The target is the cyclin-dependent kinases regulatory subunit, a small eukaryotic partner of the kinases that drive the cell cycle. Its site here is a patch of beta strands flanked by two loops carrying aromatic and acidic side chains. A 94-residue minibinder meets it with two helices.

Target sequence: MGEDEGSKQIYYSDKYFDEQYEYRHVTLPRELLKQVPKTHLMSEEEWRSLGVQQSLGWVHYMIHEPEPHILLFRRPLSKDEQK

Starting binder: SAKLRRLRRMRRMYKRQLPQIAEVIEIMKGARDRQAAELARTGDPEVAGKVVRLQAFIVKWQRYHAEYAAEFVVTRAQVAAQEALEGVEPEDDQ

Structure prediction before any mutation:
Amino acid sequence: MGEDEGSKQIYYSDKYFDEQYEYRHVTLPRELLKQVPKTHLMSEEEWRSLGVQQSLGWVHYMIHEPEPHILLFRRPLSKDEQK
Amino acid sequence: SAKLRRLRRMRRMYKRQLPQIAEVIEIMKGARDRQAAELARTGDPEVAGKVVRLQAFIVKWQRYHAEYAAEFVVTRAQVAAQEALEGVEPEDDQ
Repeated sequence: MGEDEGSKQIYYSDKYFDEQYEYRHVTLPRELLKQVPKTHLMSEEEWRSLGVQQSLGWVHYMIHEPEPHILLFRRPLSKDEQK
Repeated sequence: SAKLRRLRRMRRMYKRQLPQIAEVIEIMKGARDRQAAELARTGDPEVAGKVVRLQAFIVKWQRYHAEYAAEFVVTRAQVAAQEALEGVEPEDDQ
């Protein structure tokens, strides 16, 4: 994970993979922390409303409760990504 | 009491989160090992960069785990101390 560069920028990690999924971490600026739900996984509409911009199919699949502004996403692999 | 309820909530949170953090670490380690095998096969410097960055993620998440494991120990002690102070029995699942 890179540094939290500037309080207003969203950081997108490199993707990483297992046999079934690709994964990505998205780090929100700390000032958005209060807007991140701690009690449910966000729908696409919810995380887009926070400013996250990524292609379709990404699922917020786990809450990192110690730092909830670090969002954990996964998406099923396509055959091309299973090299 | 409110203090005891808060401490017990924190203890439950750490107990739930620690295995989840460990799972993320294992997924990242598996991905790093696969990328390292690709690097060994191809020599691709772009893959080498990905291995380095993923390894840095693994180290950072291992630190999260260690930090929250230490906080879990402290919180368990705080719960026990507060239960003793208030004269209440421990919960069944600690």

All structures and effects on binding described here are computed predictions, not measurements.

## Variant 1: Y64W

Problem: Binder Tyr64, on helix 2, rests against target His64 and Glu67 and hydrogen-bonds to the latter. Does Y64W enhance predicted affinity over the starting design?

Solution: No, it is comparable, and the start remains the running best. Tryptophan still touches target Glu67 but loses the hydrogen bond and the histidine contact, suggesting that neither is essential here.

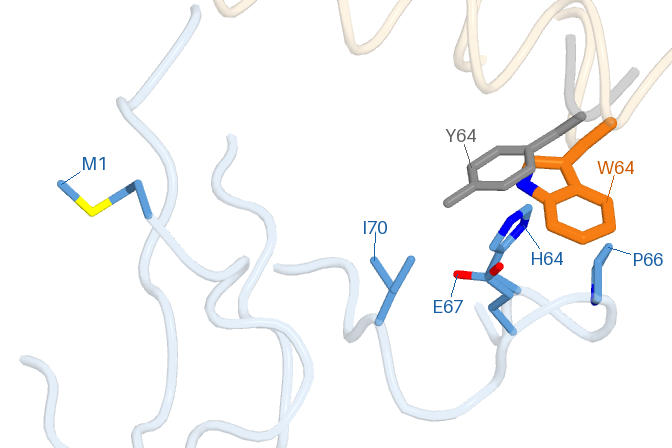
Y64W near target His64, Pro66 and Glu67, with the old side chain gray, the new one orange and target residues blue. Dashes in these pictures mark polar contacts in a single prediction; only those that persist from model to model count as bonds in the text.

## Variant 2: L54I

Problem: Binder Leu54, on helix 2, leans on target Tyr16. Is L54I enhancing, neutral or detrimental for predicted affinity?

Solution: Detrimental. Isoleucine only grazes the tyrosine, and binder Ile21 loses target His64. Branching closer to the backbone probably gives the wrong shape to reach the ring.

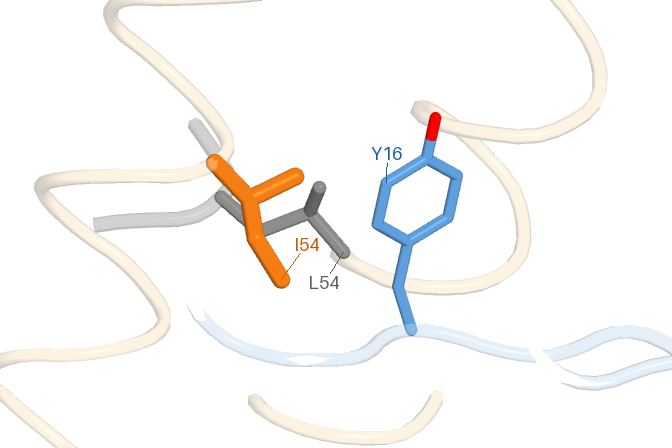
L54I beside target Tyr16.

## Variant 3: Q20I

Problem: Binder Gln20, on helix 1, lies against target Met62. How does Q20I alter the modelled interaction?

Solution: It is diminished. Isoleucine keeps that contact, while binder Phe57 loses target Met1. The contacts offer no clear explanation.

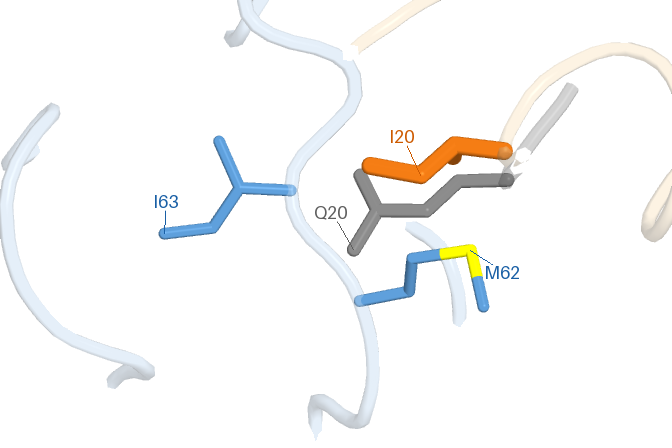
Q20I with target Met62 and Ile63.

## Variant 4: A31R

Problem: Binder Ala31, on helix 1, sits against target Tyr16. Does A31R enhance predicted affinity over the running best?

Solution: No, it is greatly diminished. The binder can no longer be placed reliably, so its contacts are unknown. Arginine may be too large for the space.

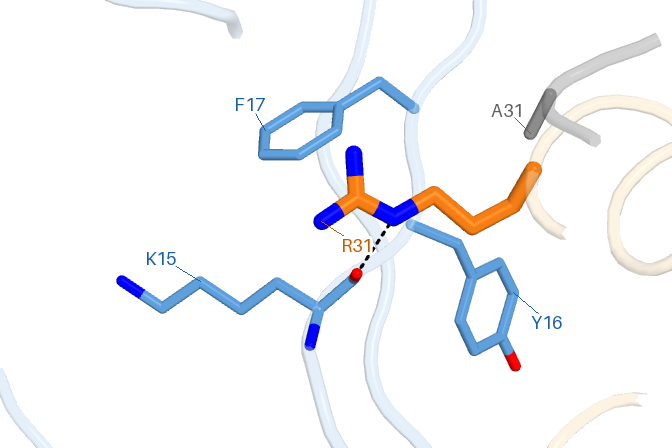
A31R near target Lys15, Tyr16 and Phe17.

## Variant 5: R53K

Problem: Binder Arg53, on helix 2, forms a salt bridge with target Asp14. Is R53K enhancing, neutral or detrimental for computed affinity?

Solution: Detrimental. Lysine keeps the bridge, but binder Ile21 and Phe57 lose target His64 and Met1, respectively. Arginine's broader charged group may position the helices better.

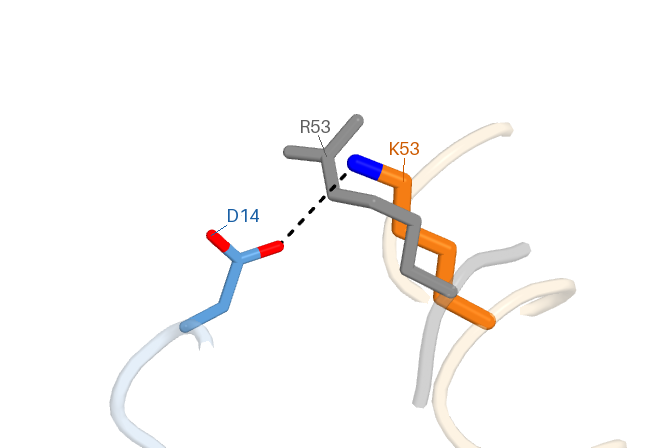
R53K beside target Asp14.

## Variant 6: Q35F and W61Y

Problem: Binder Gln35, on helix 1, just brushes target Lys15, while binder Trp61, on helix 2, covers target His25, His64 and Leu72. How do Q35F and W61Y alter the predicted interaction?

Solution: It is enhanced, and both edits enter the running best. The phenylalanine meets target Tyr16 and Phe17, and the tyrosine keeps tryptophan's partners. Binder Ile21, Lys50 and Tyr68 also gain contacts. Added aromatic packing plausibly helps, though neither edit is tested alone.

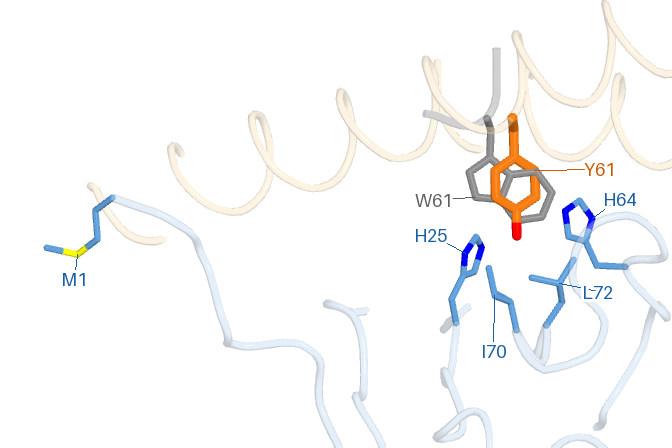
W61Y among target His25, His64 and Leu72.

## Variant 7: M13Y and Q17H

Problem: On helix 1, binder Met13 touches target Glu65, and binder Gln17 hydrogen-bonds to the backbone of target Ile63 and Glu65. Do M13Y and Q17H enhance predicted affinity?

Solution: No, it falls sharply. Tyrosine keeps methionine's contact, but histidine finds no lasting partner, and binder Arg16 loses its salt bridge to target Glu65. Losing these polar links probably hurts, although the edits cannot be judged separately.

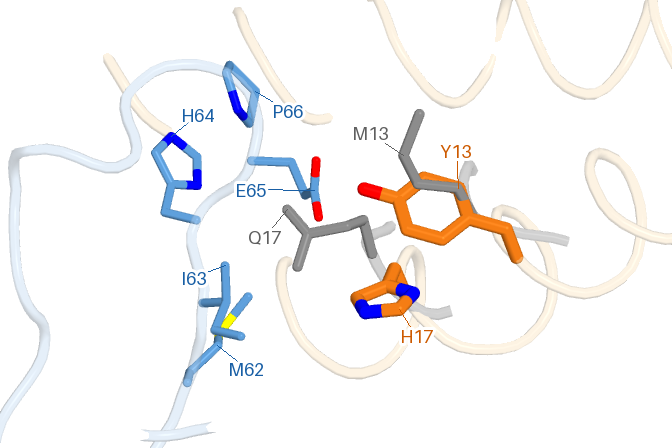
M13Y and Q17H along the target loop from Met62 to Pro66.

## Variant 8: Y68F

Problem: Binder Tyr68, on helix 2, lies over target Glu65 and Pro66. Is Y68F enhancing, neutral or detrimental for modelled affinity?

Solution: Neutral, so tyrosine stays. Phenylalanine keeps both contacts, suggesting that the ring matters more than its hydroxyl.

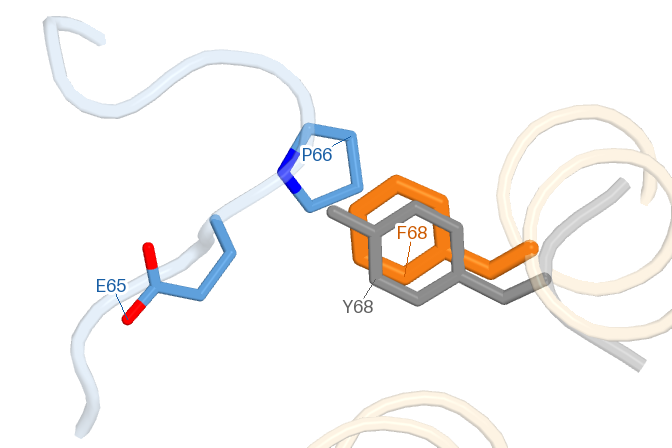
Y68F with target Glu65 and Pro66.

## Variant 9: Q55N

Problem: Binder Gln55, on helix 2, has no consistent contact with the target. How does Q55N alter the predicted interaction?

Solution: It is essentially unaltered, and the edit is dropped. Asparagine also has no lasting target partner, so shortening the side chain probably costs little.

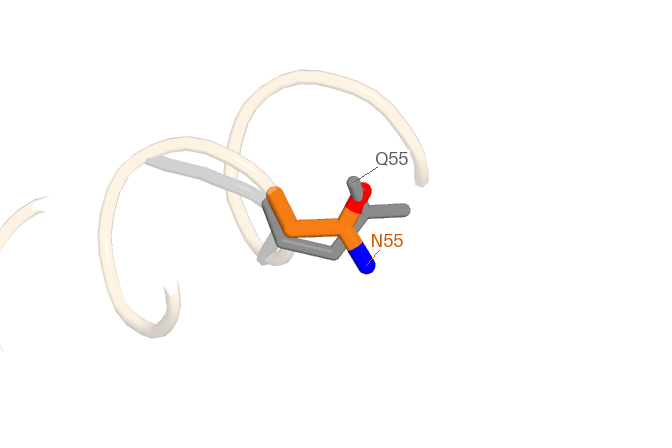
Q55N, with no target residue close enough to show.

## Variant 10: Q20I and Y68L

Problem: Binder Gln20 touches target Met62, and binder Tyr68 covers target Glu65 and Pro66. Do Q20I and Y68L enhance computed affinity?

Solution: No, it is greatly diminished. Isoleucine keeps target Met62, but leucine reaches only target Pro66, and binder Gln17 loses its hydrogen bond to target Glu65. Q20I is already unfavorable alone in the starting design, and removing the ring may add to the cost.

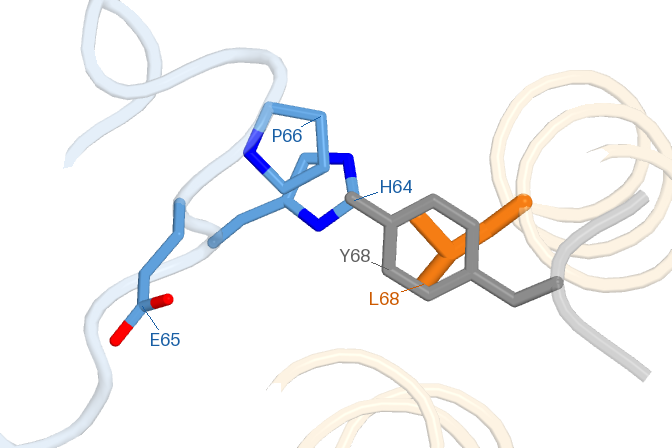
Y68L near target His64, Glu65 and Pro66.

## Variant 11: V24W and Y64W

Problem: Binder Val24, on helix 1, touches target Met62, while binder Tyr64 now contacts target His64, Pro66 and Glu67. Are V24W and Y64W together enhancing, neutral or detrimental for predicted affinity?

Solution: Detrimental. Binder Trp24 hydrogen-bonds to target Tyr16 and reaches target His25, His64 and Leu72, while binder Trp64 keeps target Pro66 and Glu67. However, binder Gln17 loses its bonds to the target backbone. The added bulk may create contacts at the expense of better ones.

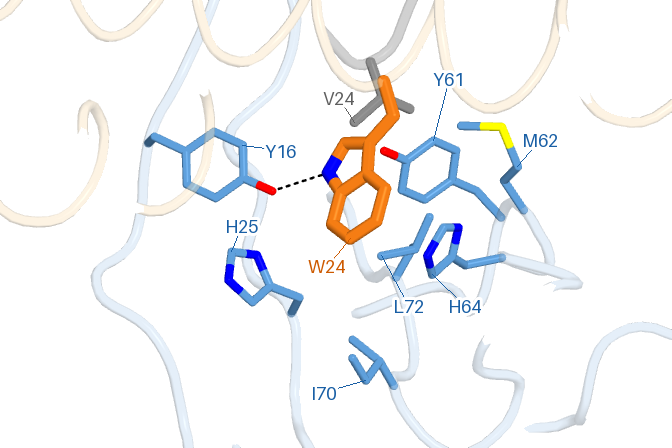
V24W among target Tyr16, His25, Met62, His64 and Leu72.

## Variant 12: Y68K

Problem: The ring of binder Tyr68 rests on target Glu65 and Pro66. How does Y68K alter the modelled interaction?

Solution: It is greatly diminished. Lysine forms a salt bridge with target Glu65 but leaves the proline. Binder Arg16 loses its own bridge to that glutamate, and binder Gln17 its bond to target Ile63. The new charge pair seems to displace an existing one while sacrificing ring packing.

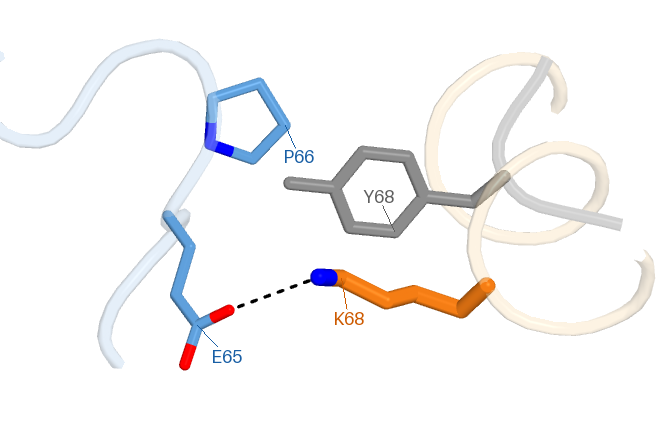
Y68K beside target Glu65 and Pro66.

## Variant 13: Q17R and F57E

Problem: Binder Gln17 bonds to the backbone of target Ile63 and Glu65, and binder Phe57, on helix 2, contacts target Ser13 and His25. Do Q17R and F57E enhance predicted affinity?

Solution: No, it drops steeply. Arginine only skims glutamine's partners, glutamate hardly reaches target His25, and binder Arg16 loses its salt bridge. Lost hydrogen bonds and a charge at a packing position could both contribute.

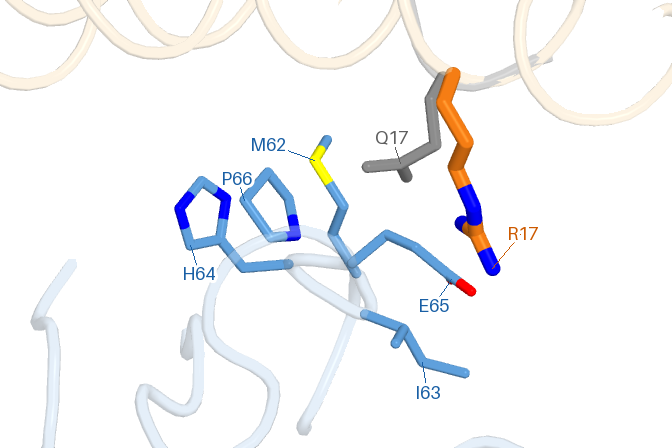
Q17R along the target loop from Met62 to Pro66.

## Variant 14: Q20G and A31H

Problem: Binder Gln20 and Ala31 touch target Met62 and Tyr16, respectively. Are Q20G and A31H enhancing, neutral or detrimental for computed affinity?

Solution: Strongly detrimental, and no dependable arrangement of the complex emerges. Glycine may destabilize the helix and histidine may crowd the target, but their effects cannot be separated.

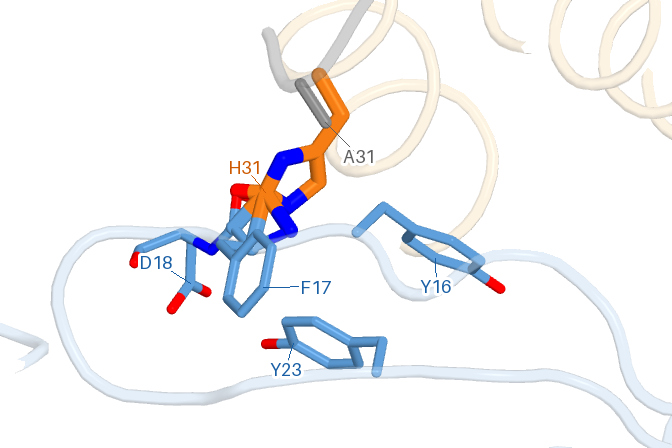
A31H near target Tyr16, Phe17, Asp18 and Tyr23.

## Variant 15: M13H

Problem: Binder Met13 lies alongside target Glu65. How does M13H alter the predicted interaction?

Solution: It is diminished. Histidine keeps the contact, but the binder loses the Arg16 salt bridge, the Gln17 bond to target Ile63 and the Ile21 contact with target His64. A rigid ring may accommodate these neighbors less well than flexible methionine.

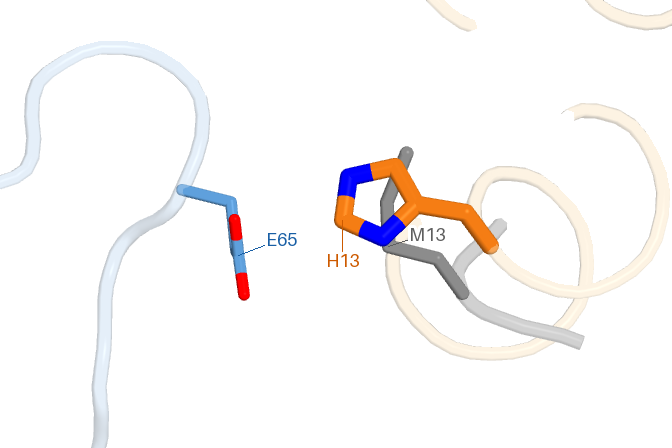
M13H beside target Glu65.

## Variant 16: A31S

Problem: Binder Ala31 touches target Tyr16. Does A31S enhance predicted affinity over the running best?

Solution: Yes, it is enhanced, and A31S is carried forward. Serine keeps that contact and hydrogen-bonds to the backbone of target Phe17. Binder Tyr61 gains a hydrogen bond to target His25, although binder Phe35, Lys50 and Lys60 give up contacts. Serine seems small enough to fit while adding a useful hydroxyl.

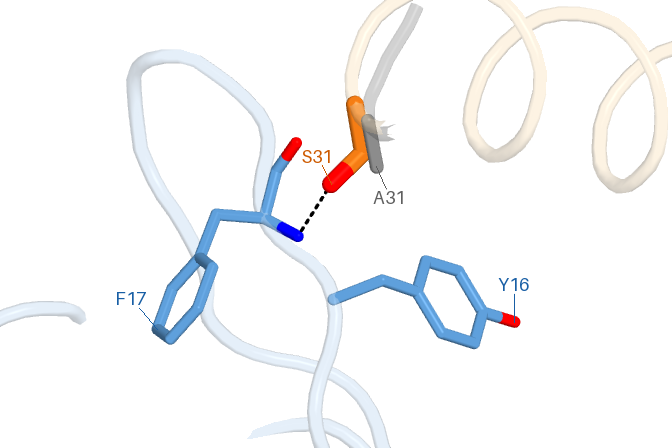
A31S with target Tyr16 and Phe17.

## Variant 17: I21M

Problem: Binder Ile21, on helix 1, nestles against target His64 and Pro66. Is I21M enhancing, neutral or detrimental for modelled affinity?

Solution: Detrimental. Methionine retains only the proline contact. Branched isoleucine probably fills this space better than a linear chain.

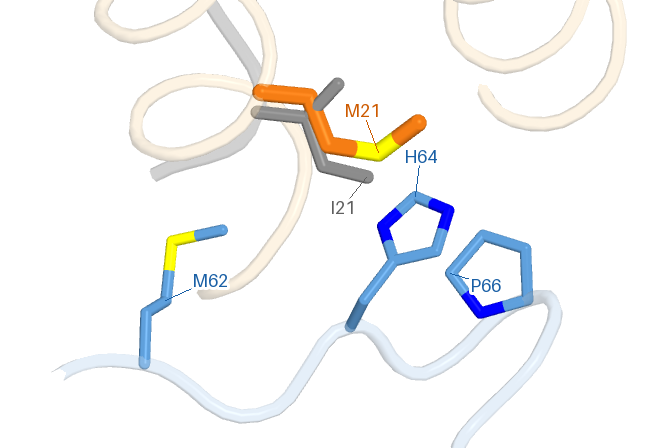
I21M near target Met62, His64 and Pro66.

## Variant 18: F72L

Problem: Binder Phe72, on helix 2, makes no persistent target contact. How does F72L alter the computed interaction?

Solution: It is about the same, and the running best stands. Leucine does not engage the target either, which likely explains the tolerance.

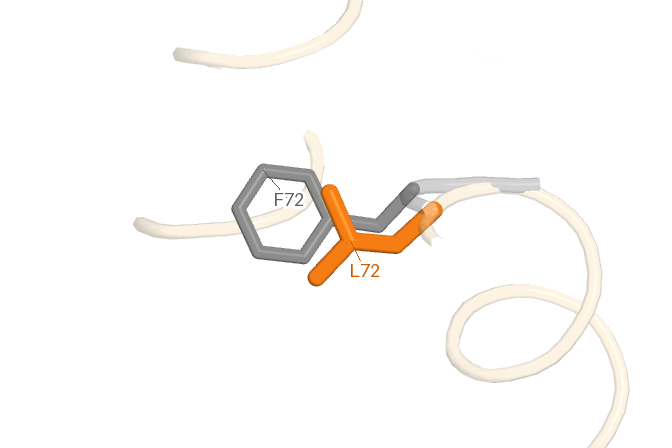
F72L, with no target residue near enough to draw.

## Variant 19: F57M

Problem: Binder Phe57 rests against target Ser13 and His25. Does F57M enhance predicted affinity?

Solution: Yes, it is enhanced, and F57M joins the running best. Methionine has the same partners, so the contacts do not explain the gain. Its flexibility may allow a more comfortable fit.

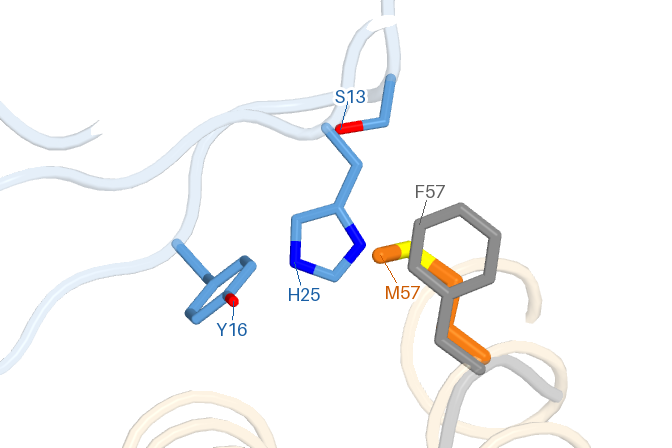
F57M with target Ser13, Tyr16 and His25.

## What this target wants

The best design combines A31S, Q35F, F57M and W61Y. Its interface is confidently modelled, and its predicted binding is far better than the starting design's.

Final binder: SAKLRRLRRMRRMYKRQLPQIAEVIEIMKGSRDRFAAELARTGDPEVAGKVVRLQAMIVKYQRYHAEYAAEFVVTRAQVAAQEALEGVEPEDDQ

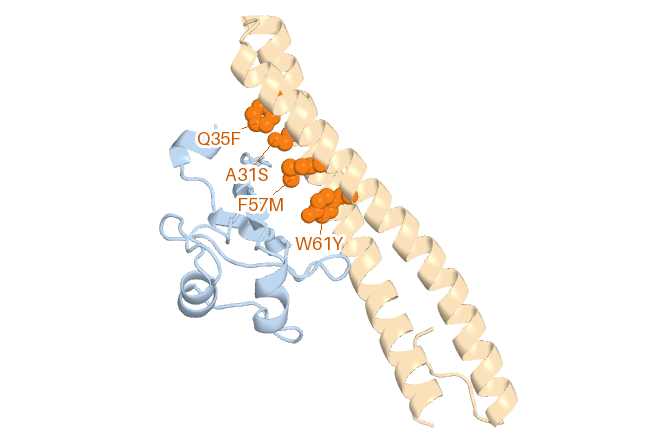
The final complex, with the target pale blue, the binder pale orange and side chains that differ from the start as orange spheres.

Along the target loop from Met62 to Glu67, the predictions favor a binder with Gln17 bonding to the backbone, Arg16 pairing with target Glu65, and flexible Met13 beside them. They also favor keeping binder Gln20, branched Ile21 and aromatic rings at positions 64 and 68.

Around target Asp14, Tyr16 and Phe17, they favor binder Arg53 over lysine, Leu54 over isoleucine, and a small hydrogen-bonding serine at 31. Near target His25, they prefer binder Met57. Binder Phe35 and Tyr61 are supported as a pair.

The predictions argue against bulk at binder position 31, lysine at 68, and edits that disturb the backbone bonds made by binder Gln17, even when those edits add contacts elsewhere.